Interviewer: The target is the DNA-binding protein from Haemophilus parahaemolyticus.

Target sequence: MKKWLVTFLLFFSVSALGLESKIISENEVSAYLYHDVTVCGLVKQVKSTAKATYFNLGGIYPNQKVTFLIWAENRLPFLNKFGNLNMLQNKYLCAKGYVSEYKGKPQIVLTATDLLRFTK

Starting binder: DQDPDADAQKAISELIQALYEKTGGKASEEMQRRANEWQEALMAAADKGPEEFMELFEEYKKELQ

In silico complex, binder last:
């Protein structure tokens, strides 16, 4: 008679991926519509209105490849963290978020300051 | 001015995001096609006036429920 004890040690490696997202350029954004990504690029134009602040990358309106967009109700924390947002023109920035589209142009709506950062 | 229609842009953007969230946040060719159709129809309705825009917007919003 043979006794055998089979101990199945199931090692589930739970990869703690954290909040990592794919980093892409403004030239790649159209391939990632409706995905959560990080987009990095040179801000070519900043436009502030009563309704929003727009950071246009890859060109100036209407020829931008992507817009980082802060609706006015969310703008105050960004002013507190970054100062005058118009001074971010010609800066290299990264924005993390869901890539949406309006009038055929990709956009990322930024609702919290942690979603916008310098790379340097 | 970059967006003289910012109120419409905000409403459309939030509706389309809700459409994609209903699918578990996954893009598909059919969901992208539906999003494009809804956005085009809402922009055409906005050109006709706020009443036509709001009527169509509420119809689409009901489809998400």

Designer: Structures and outcomes here are all computed: each result is a predicted change in binding, not a measured one.

Interviewer: The first trial is K10->V, in the binder's first helix. What does K10 do before the change?

Designer: It packs against the target's W71 and forms a salt bridge with the target's E73. The mutation ranks worse, so the starting design remains the current lead. V10 gets no confidently predicted placement. Valine can still offer a greasy surface to W71, but it has no charge to pair with E73, which is the likely loss.

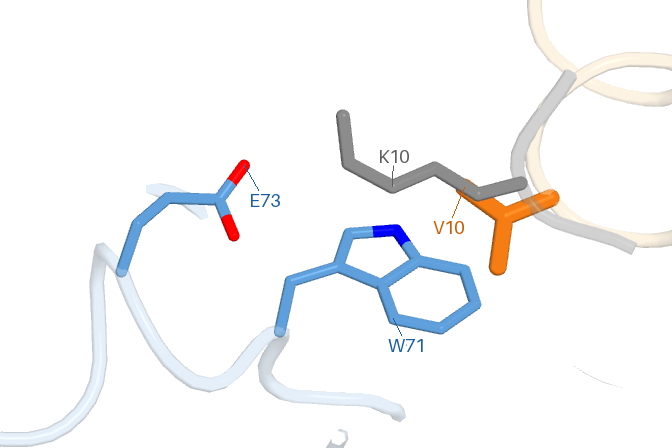
Close-up of K10->V laid onto the earlier design's pose, with the old side chain in gray, the new one in orange and the target's W71 and E73 in blue. Only one of the repeated predictions is pictured each time, with dashes for its possible hydrogen bonds; the text counts only contacts that most of the models share.

Interviewer: Next come two mutations together, D5->S in the loop before helix 1 and Q17->N within that helix. What do the old residues touch?

Designer: D5 hydrogen-bonds to and packs on the target's Y102, and its charge pairs with the target's K103. Q17 only grazes the target's Y98. Together the changes are predicted to be deleterious, and the current lead stays. Neither new residue is placed with confidence. Serine is polar but uncharged, so losing the pairing with K103 may matter, though the trial can't separate the two mutations.

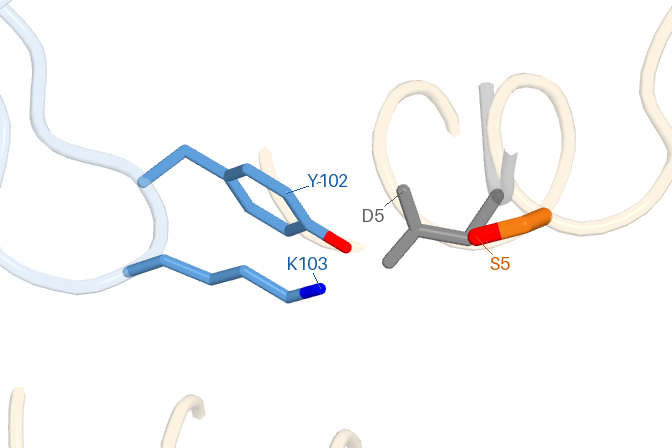
Close-up of D5->S laid onto the earlier design's pose, with the target's Y102 and K103.

Interviewer: Then Q9->M, one helix position before K10. What is Q9's role?

Designer: It packs on the target's W71 and Y102 while hydrogen-bonding to the target's Q107. Computed binding goes down with methionine, and the lead is unchanged. The model is unsure how M9 would sit. Methionine is a similar size but can't replace glutamine's hydrogen bond, which probably explains the drop.

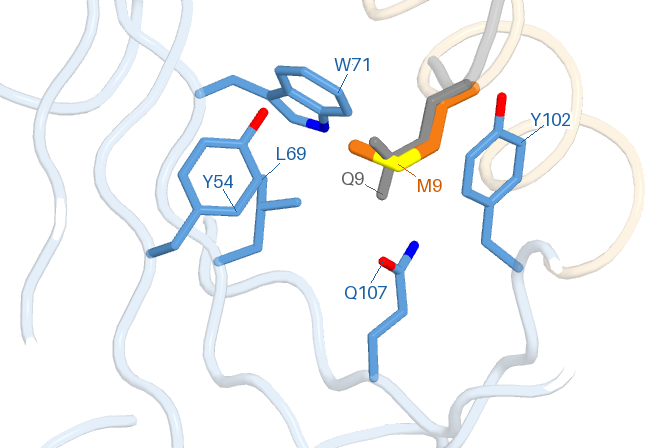
Close-up of Q9->M, with the target's Y54, L69, W71, Y102 and Q107.

Interviewer: The next pair is G25->W, in the loop between the helices, and M43->D, in helix 2. Where do those positions stand?

Designer: G25 has no steady contact with the target. M43 packs on the target's K103. The pair is expected to hurt binding, so it is dropped. No reliable arrangement is predicted for either residue. An aspartate near K103 sounds favorable on charge alone, so the contacts don't explain the result, and the blame can't be divided.

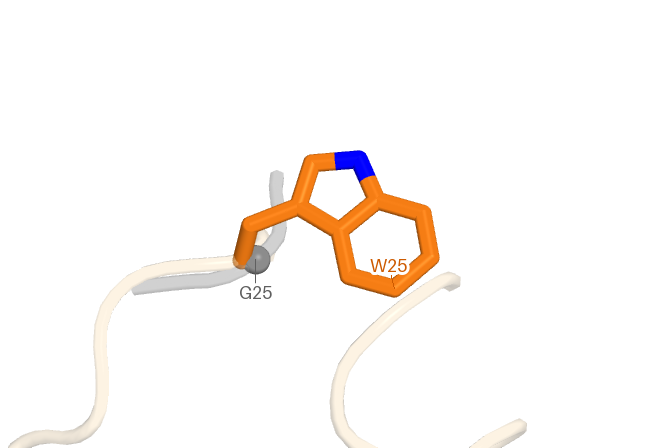
Close-up of G25->W laid onto the earlier design's pose, where no target residue is close enough to be drawn.

Interviewer: Now Q9->M returns, this time with K10->L. What is at stake?

Designer: Both sets of contacts already described: Q9 with the target's W71, Y102 and Q107, and K10 with the target's W71 and E73. Predicted binding is reduced, and the lead holds. Again the new side chains have no trustworthy placement. Two greasy residues could suit W71, but they give up the polar partners, Q107 and E73, which is a plausible reason.

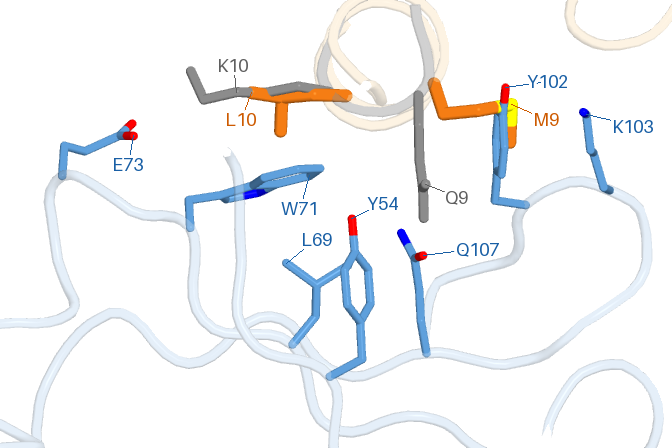
Close-up of Q9->M and K10->L laid onto the earlier design's pose, with the target's Y54, L69, W71, E73, Y102, K103 and Q107.

Interviewer: What about a small polar residue at that second position, K10->T?

Designer: The lysine being replaced is still the one packing on the target's W71 and pairing with its E73. Threonine ranks worse too, and the current lead doesn't move. T10's placement is uncertain. It is polar, but shorter and uncharged, so polarity alone seems not to be enough beside E73.

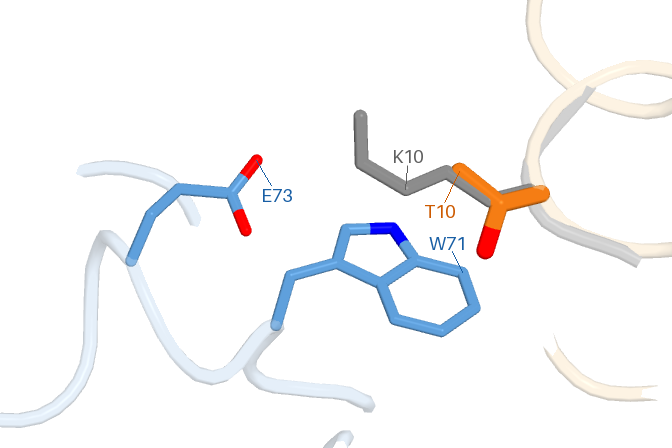
Close-up of K10->T laid onto the earlier design's pose, with the target's W71 and E73.

Interviewer: The following trial joins A6->S, at the start of helix 1, with Q17->V. What do they replace?

Designer: A6 packs on the target's K51, and Q17 lightly brushes the target's Y98. The combination is predicted to be deleterious and isn't kept. Neither S6 nor V17 is positioned with confidence. Both changes are modest in size, and the old contacts offer no clear explanation.

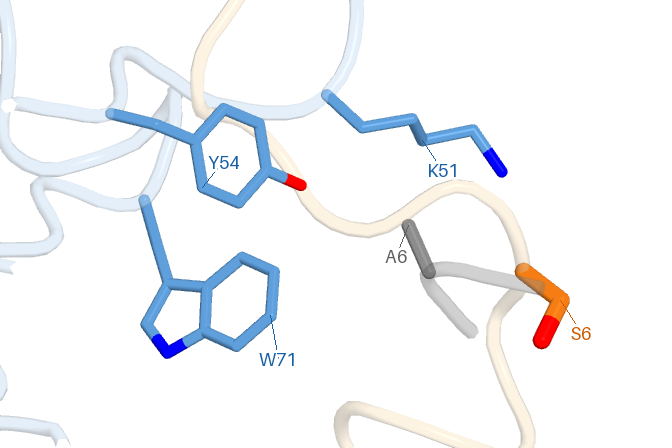
Close-up of A6->S laid onto the earlier design's pose, with the target's K51, Y54 and W71.

Interviewer: S13->D is next, further along helix 1. What does the serine offer?

Designer: A hydrogen bond to the target's Q107. Aspartate is expected to hurt, so S13 stays in the lead. The prediction gives no dependable pose for D13. Aspartate can also hydrogen-bond, so the likelier problem is its added size and negative charge.

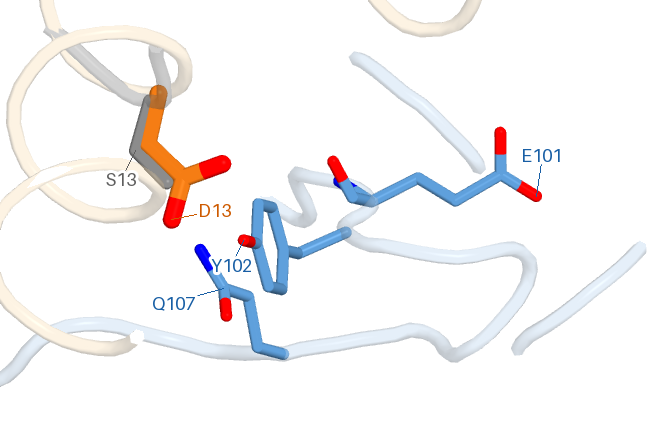
Close-up of S13->D laid onto the earlier design's pose, with the target's E101, Y102 and Q107.

Interviewer: Another pair: A27->S, in the loop between the helices, and N36->A, in helix 2. What are the old contacts?

Designer: Slight ones. A27 just reaches the target's L33, Y34 and H35, and N36 just reaches the target's Y34 and E101. Computed binding goes up by a large margin, and both mutations are carried forward in a new current lead. S27's side chain hydrogen-bonds to the backbone of L33, its backbone bonds with that of Y34, and it packs on Y34 and H35. A36 has no steady contact. Serine's hydroxyl probably helps, but N36->A may contribute as well.

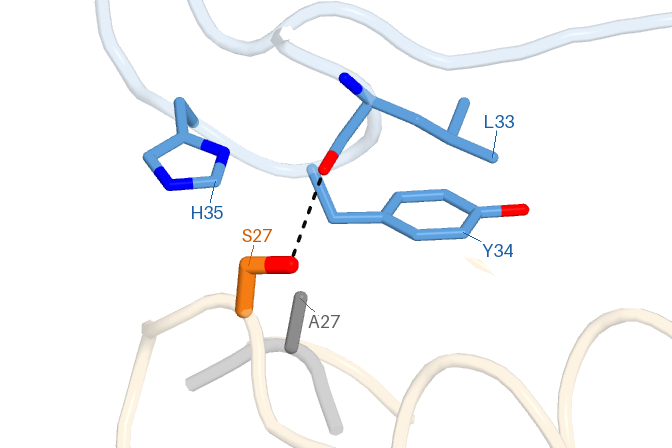
Close-up of A27->S, with the target's L33, Y34 and H35.

Interviewer: With that lead, Q17->R is tried alone. Has Q17's role changed?

Designer: Yes. Its backbone now hydrogen-bonds to the target's Y98, and it packs there too. Arginine ranks far worse and is rejected. R17 has no steady contact, and the model also loses D5's hydrogen bond to Y102, D7's packing on K51 and S27's bond to the backbone of L33. A longer, charged side chain may simply fit poorly against Y98.

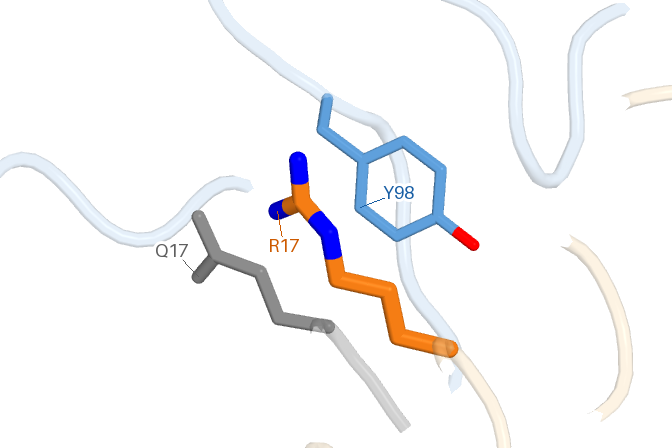
Close-up of Q17->R, with the target's Y98.

Interviewer: Then P4->E, in the first loop, together with M43->Y in helix 2. What are they touching beforehand?

Designer: P4 has no steady target contact, while M43 packs on the target's Y102 and K103. The pair is predicted to be strongly deleterious, so the lead stands. E4 merely skims K103, and Y43 keeps Y102 but not K103. A6 gains packing on W71, and S27 a bond to the backbone of Y34. Against that, D3 loses its hydrogen bond to Y54, D7 its packing on K51 and Q17 its packing on Y98. This trial alone can't say which mutation is at fault.

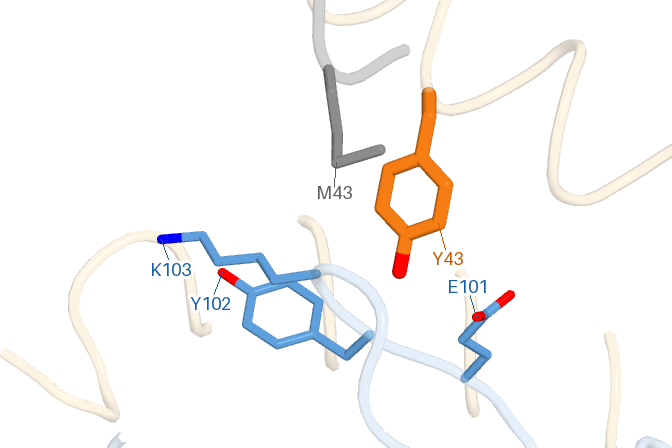
Close-up of M43->Y, with the target's E101, Y102 and K103.

Interviewer: So M43->Y is tested without P4->E. Same starting contacts?

Designer: The same: M43 against the target's Y102 and K103. Alone, tyrosine is predicted to be highly beneficial, and it joins the lead. Y43 packs on both residues, and its side chain hydrogen-bonds to the backbone of K103. Q2's backbone gains a bond to Y54, and Q39 now bonds to Y34 and to E101 itself instead of E101's backbone. Tyrosine likely helps by pairing an aromatic ring with a hydroxyl. The comparison also points to P4->E as the harmful half of the previous pair.

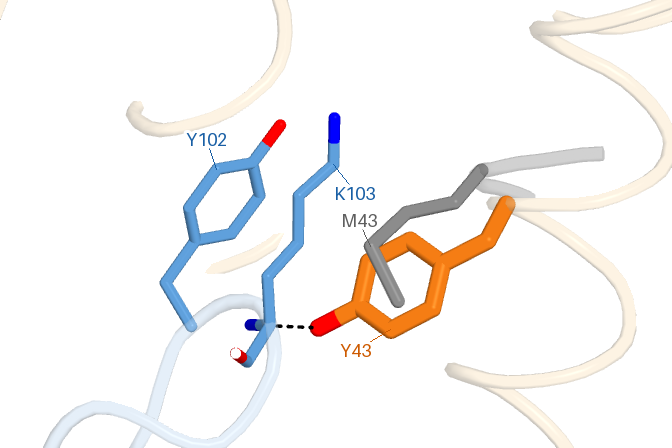
Close-up of M43->Y, with the target's Y102 and K103.

Interviewer: Y20->S removes a tyrosine from helix 1. What does Y20 contact?

Designer: It packs on the target's Y34 and Y98. Predicted binding falls sharply, and Y20 is retained. S20 has no confident placement. Serine is far too small to cover what the aromatic ring covered, which fits the result.

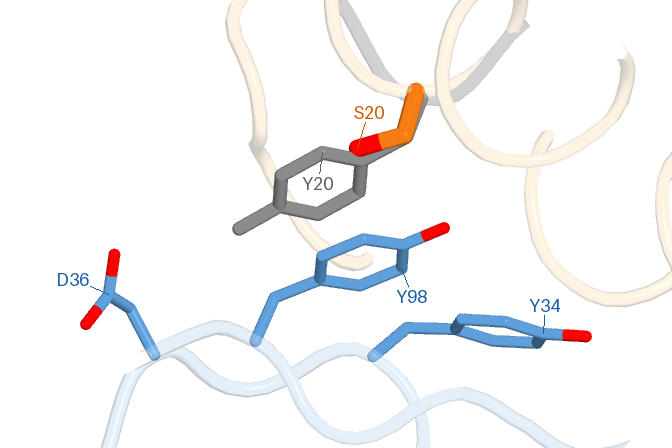
Close-up of Y20->S laid onto the earlier design's pose, with the target's Y34, D36 and Y98.

Interviewer: Positions 9 and 10 come back as Q9->L with K10->F. Are the old contacts still there?

Designer: They are: Q9 with the target's W71, Y102 and Q107, K10 with the target's W71 and E73. This pair ranks far worse, leaving the lead as it was. The new residues can't be placed reliably. Even an aromatic residue near W71 doesn't rescue the pair, in keeping with a need for polar and charged groups here.

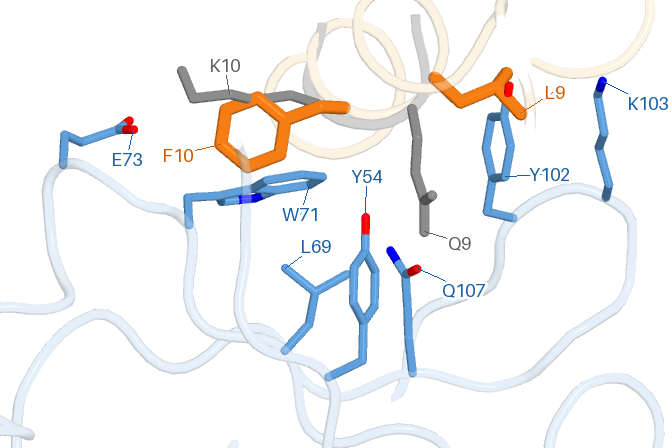
Close-up of Q9->L and K10->F laid onto the earlier design's pose, with the target's Y54, L69, W71, E73, Y102, K103 and Q107.

Interviewer: D3->Y puts a large ring in the first loop. What does D3 do?

Designer: It hydrogen-bonds to and packs on the target's T49 and Y54. The change is expected to hurt badly, and D3 stays. Y3's position is unresolved. Tyrosine can hydrogen-bond, so its bulk is the likelier trouble where a small acid fits.

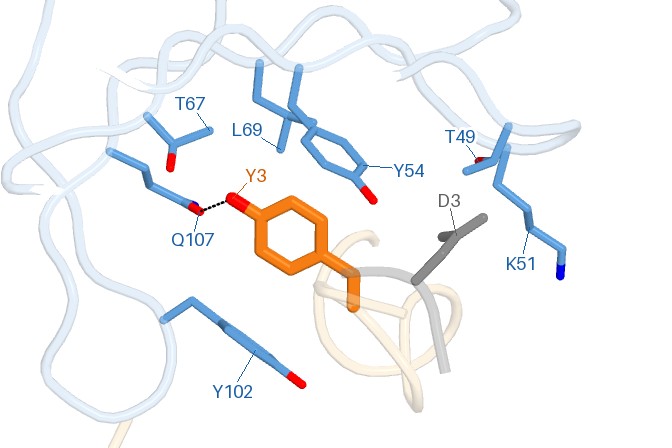
Close-up of D3->Y, with the target's T49, K51, Y54, T67, L69, Y102 and Q107.

Interviewer: E14->P falls inside helix 1. Is E14 helping?

Designer: Not obviously: it sits near the target's E73, which carries the same charge. Still, computed binding drops steeply, and the lead is kept. P14 yields no confident pose. Proline commonly disrupts helices, which probably outweighs any relief from removing the like charge.

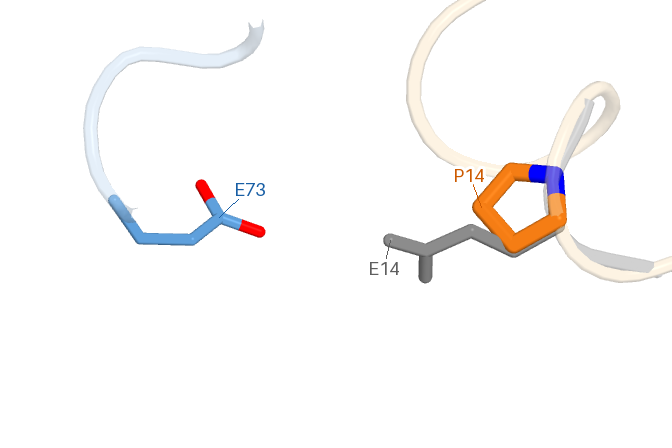
Close-up of E14->P laid onto the earlier design's pose, with the target's E73.

Interviewer: And K26->E, in the loop between the helices?

Designer: K26 barely meets the target's Y34. Reversing its charge is predicted to be neutral, so the current lead is left alone. E26 touches Y34 just as faintly, though Q2's backbone bond to Y54 disappears from the model. With so little contact, the side chain probably matters little.

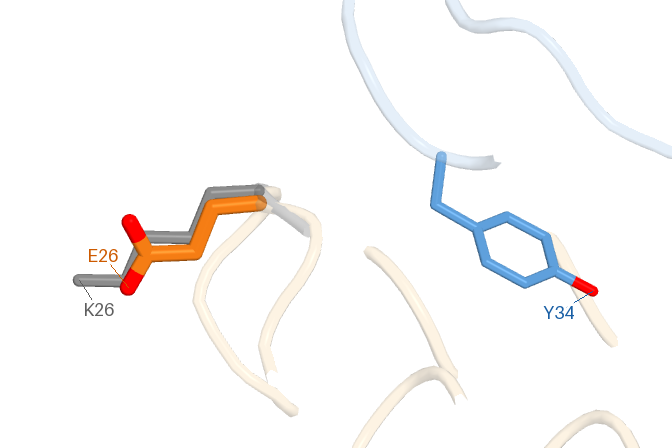
Close-up of K26->E, with the target's Y34.

Interviewer: Which design finishes as the overall best?

Designer: The lead carrying A27->S, N36->A and M43->Y. It ranks far better than the start, with a confidently predicted interface.

Final design: DQDPDADAQKAISELIQALYEKTGGKSSEEMQRRAAEWQEALYAAADKGPEEFMELFEEYKKELQ

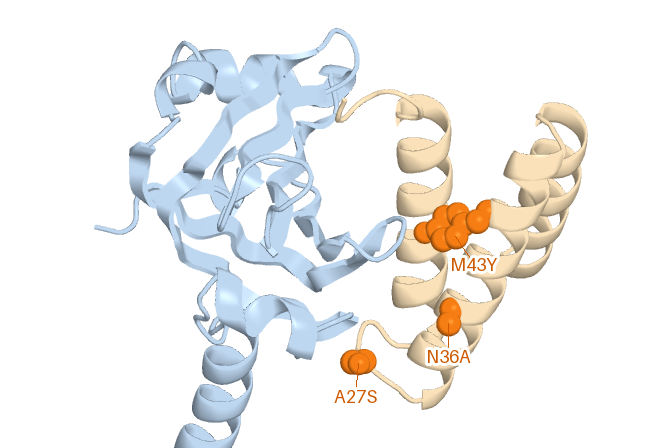
The whole final complex, with the target in pale blue, the binder in pale orange and the side chains that differ from the start as orange spheres.

Interviewer: What, then, does this target want from a binder?

Designer: The predictions favor a polar and charged first helix. Keep lysine at 10, between W71 and E73: valine and threonine each fail alone. Keep glutamine at 9 for W71, Y102 and Q107, since methionine fails alone. Greasy pairs at 9 and 10 fare no better. At 13, small serine beats aspartate beside Q107.

In the first loop, a small acid at 3 suits T49 and Y54. An acid at 5 suits Y102 and K103, though its replacement was only tried alongside another mutation. Proline at 4 looks worth keeping.

Aromatic rings are favored at 20, against Y34 and Y98, and at 43, against Y102 and K103. Glutamine at 17 is preferred to arginine near Y98. Serine at 27 looks useful by L33, Y34 and H35, but its gain came together with alanine at 36. Avoid proline within helix 1, and expect little from changing the charge at 26.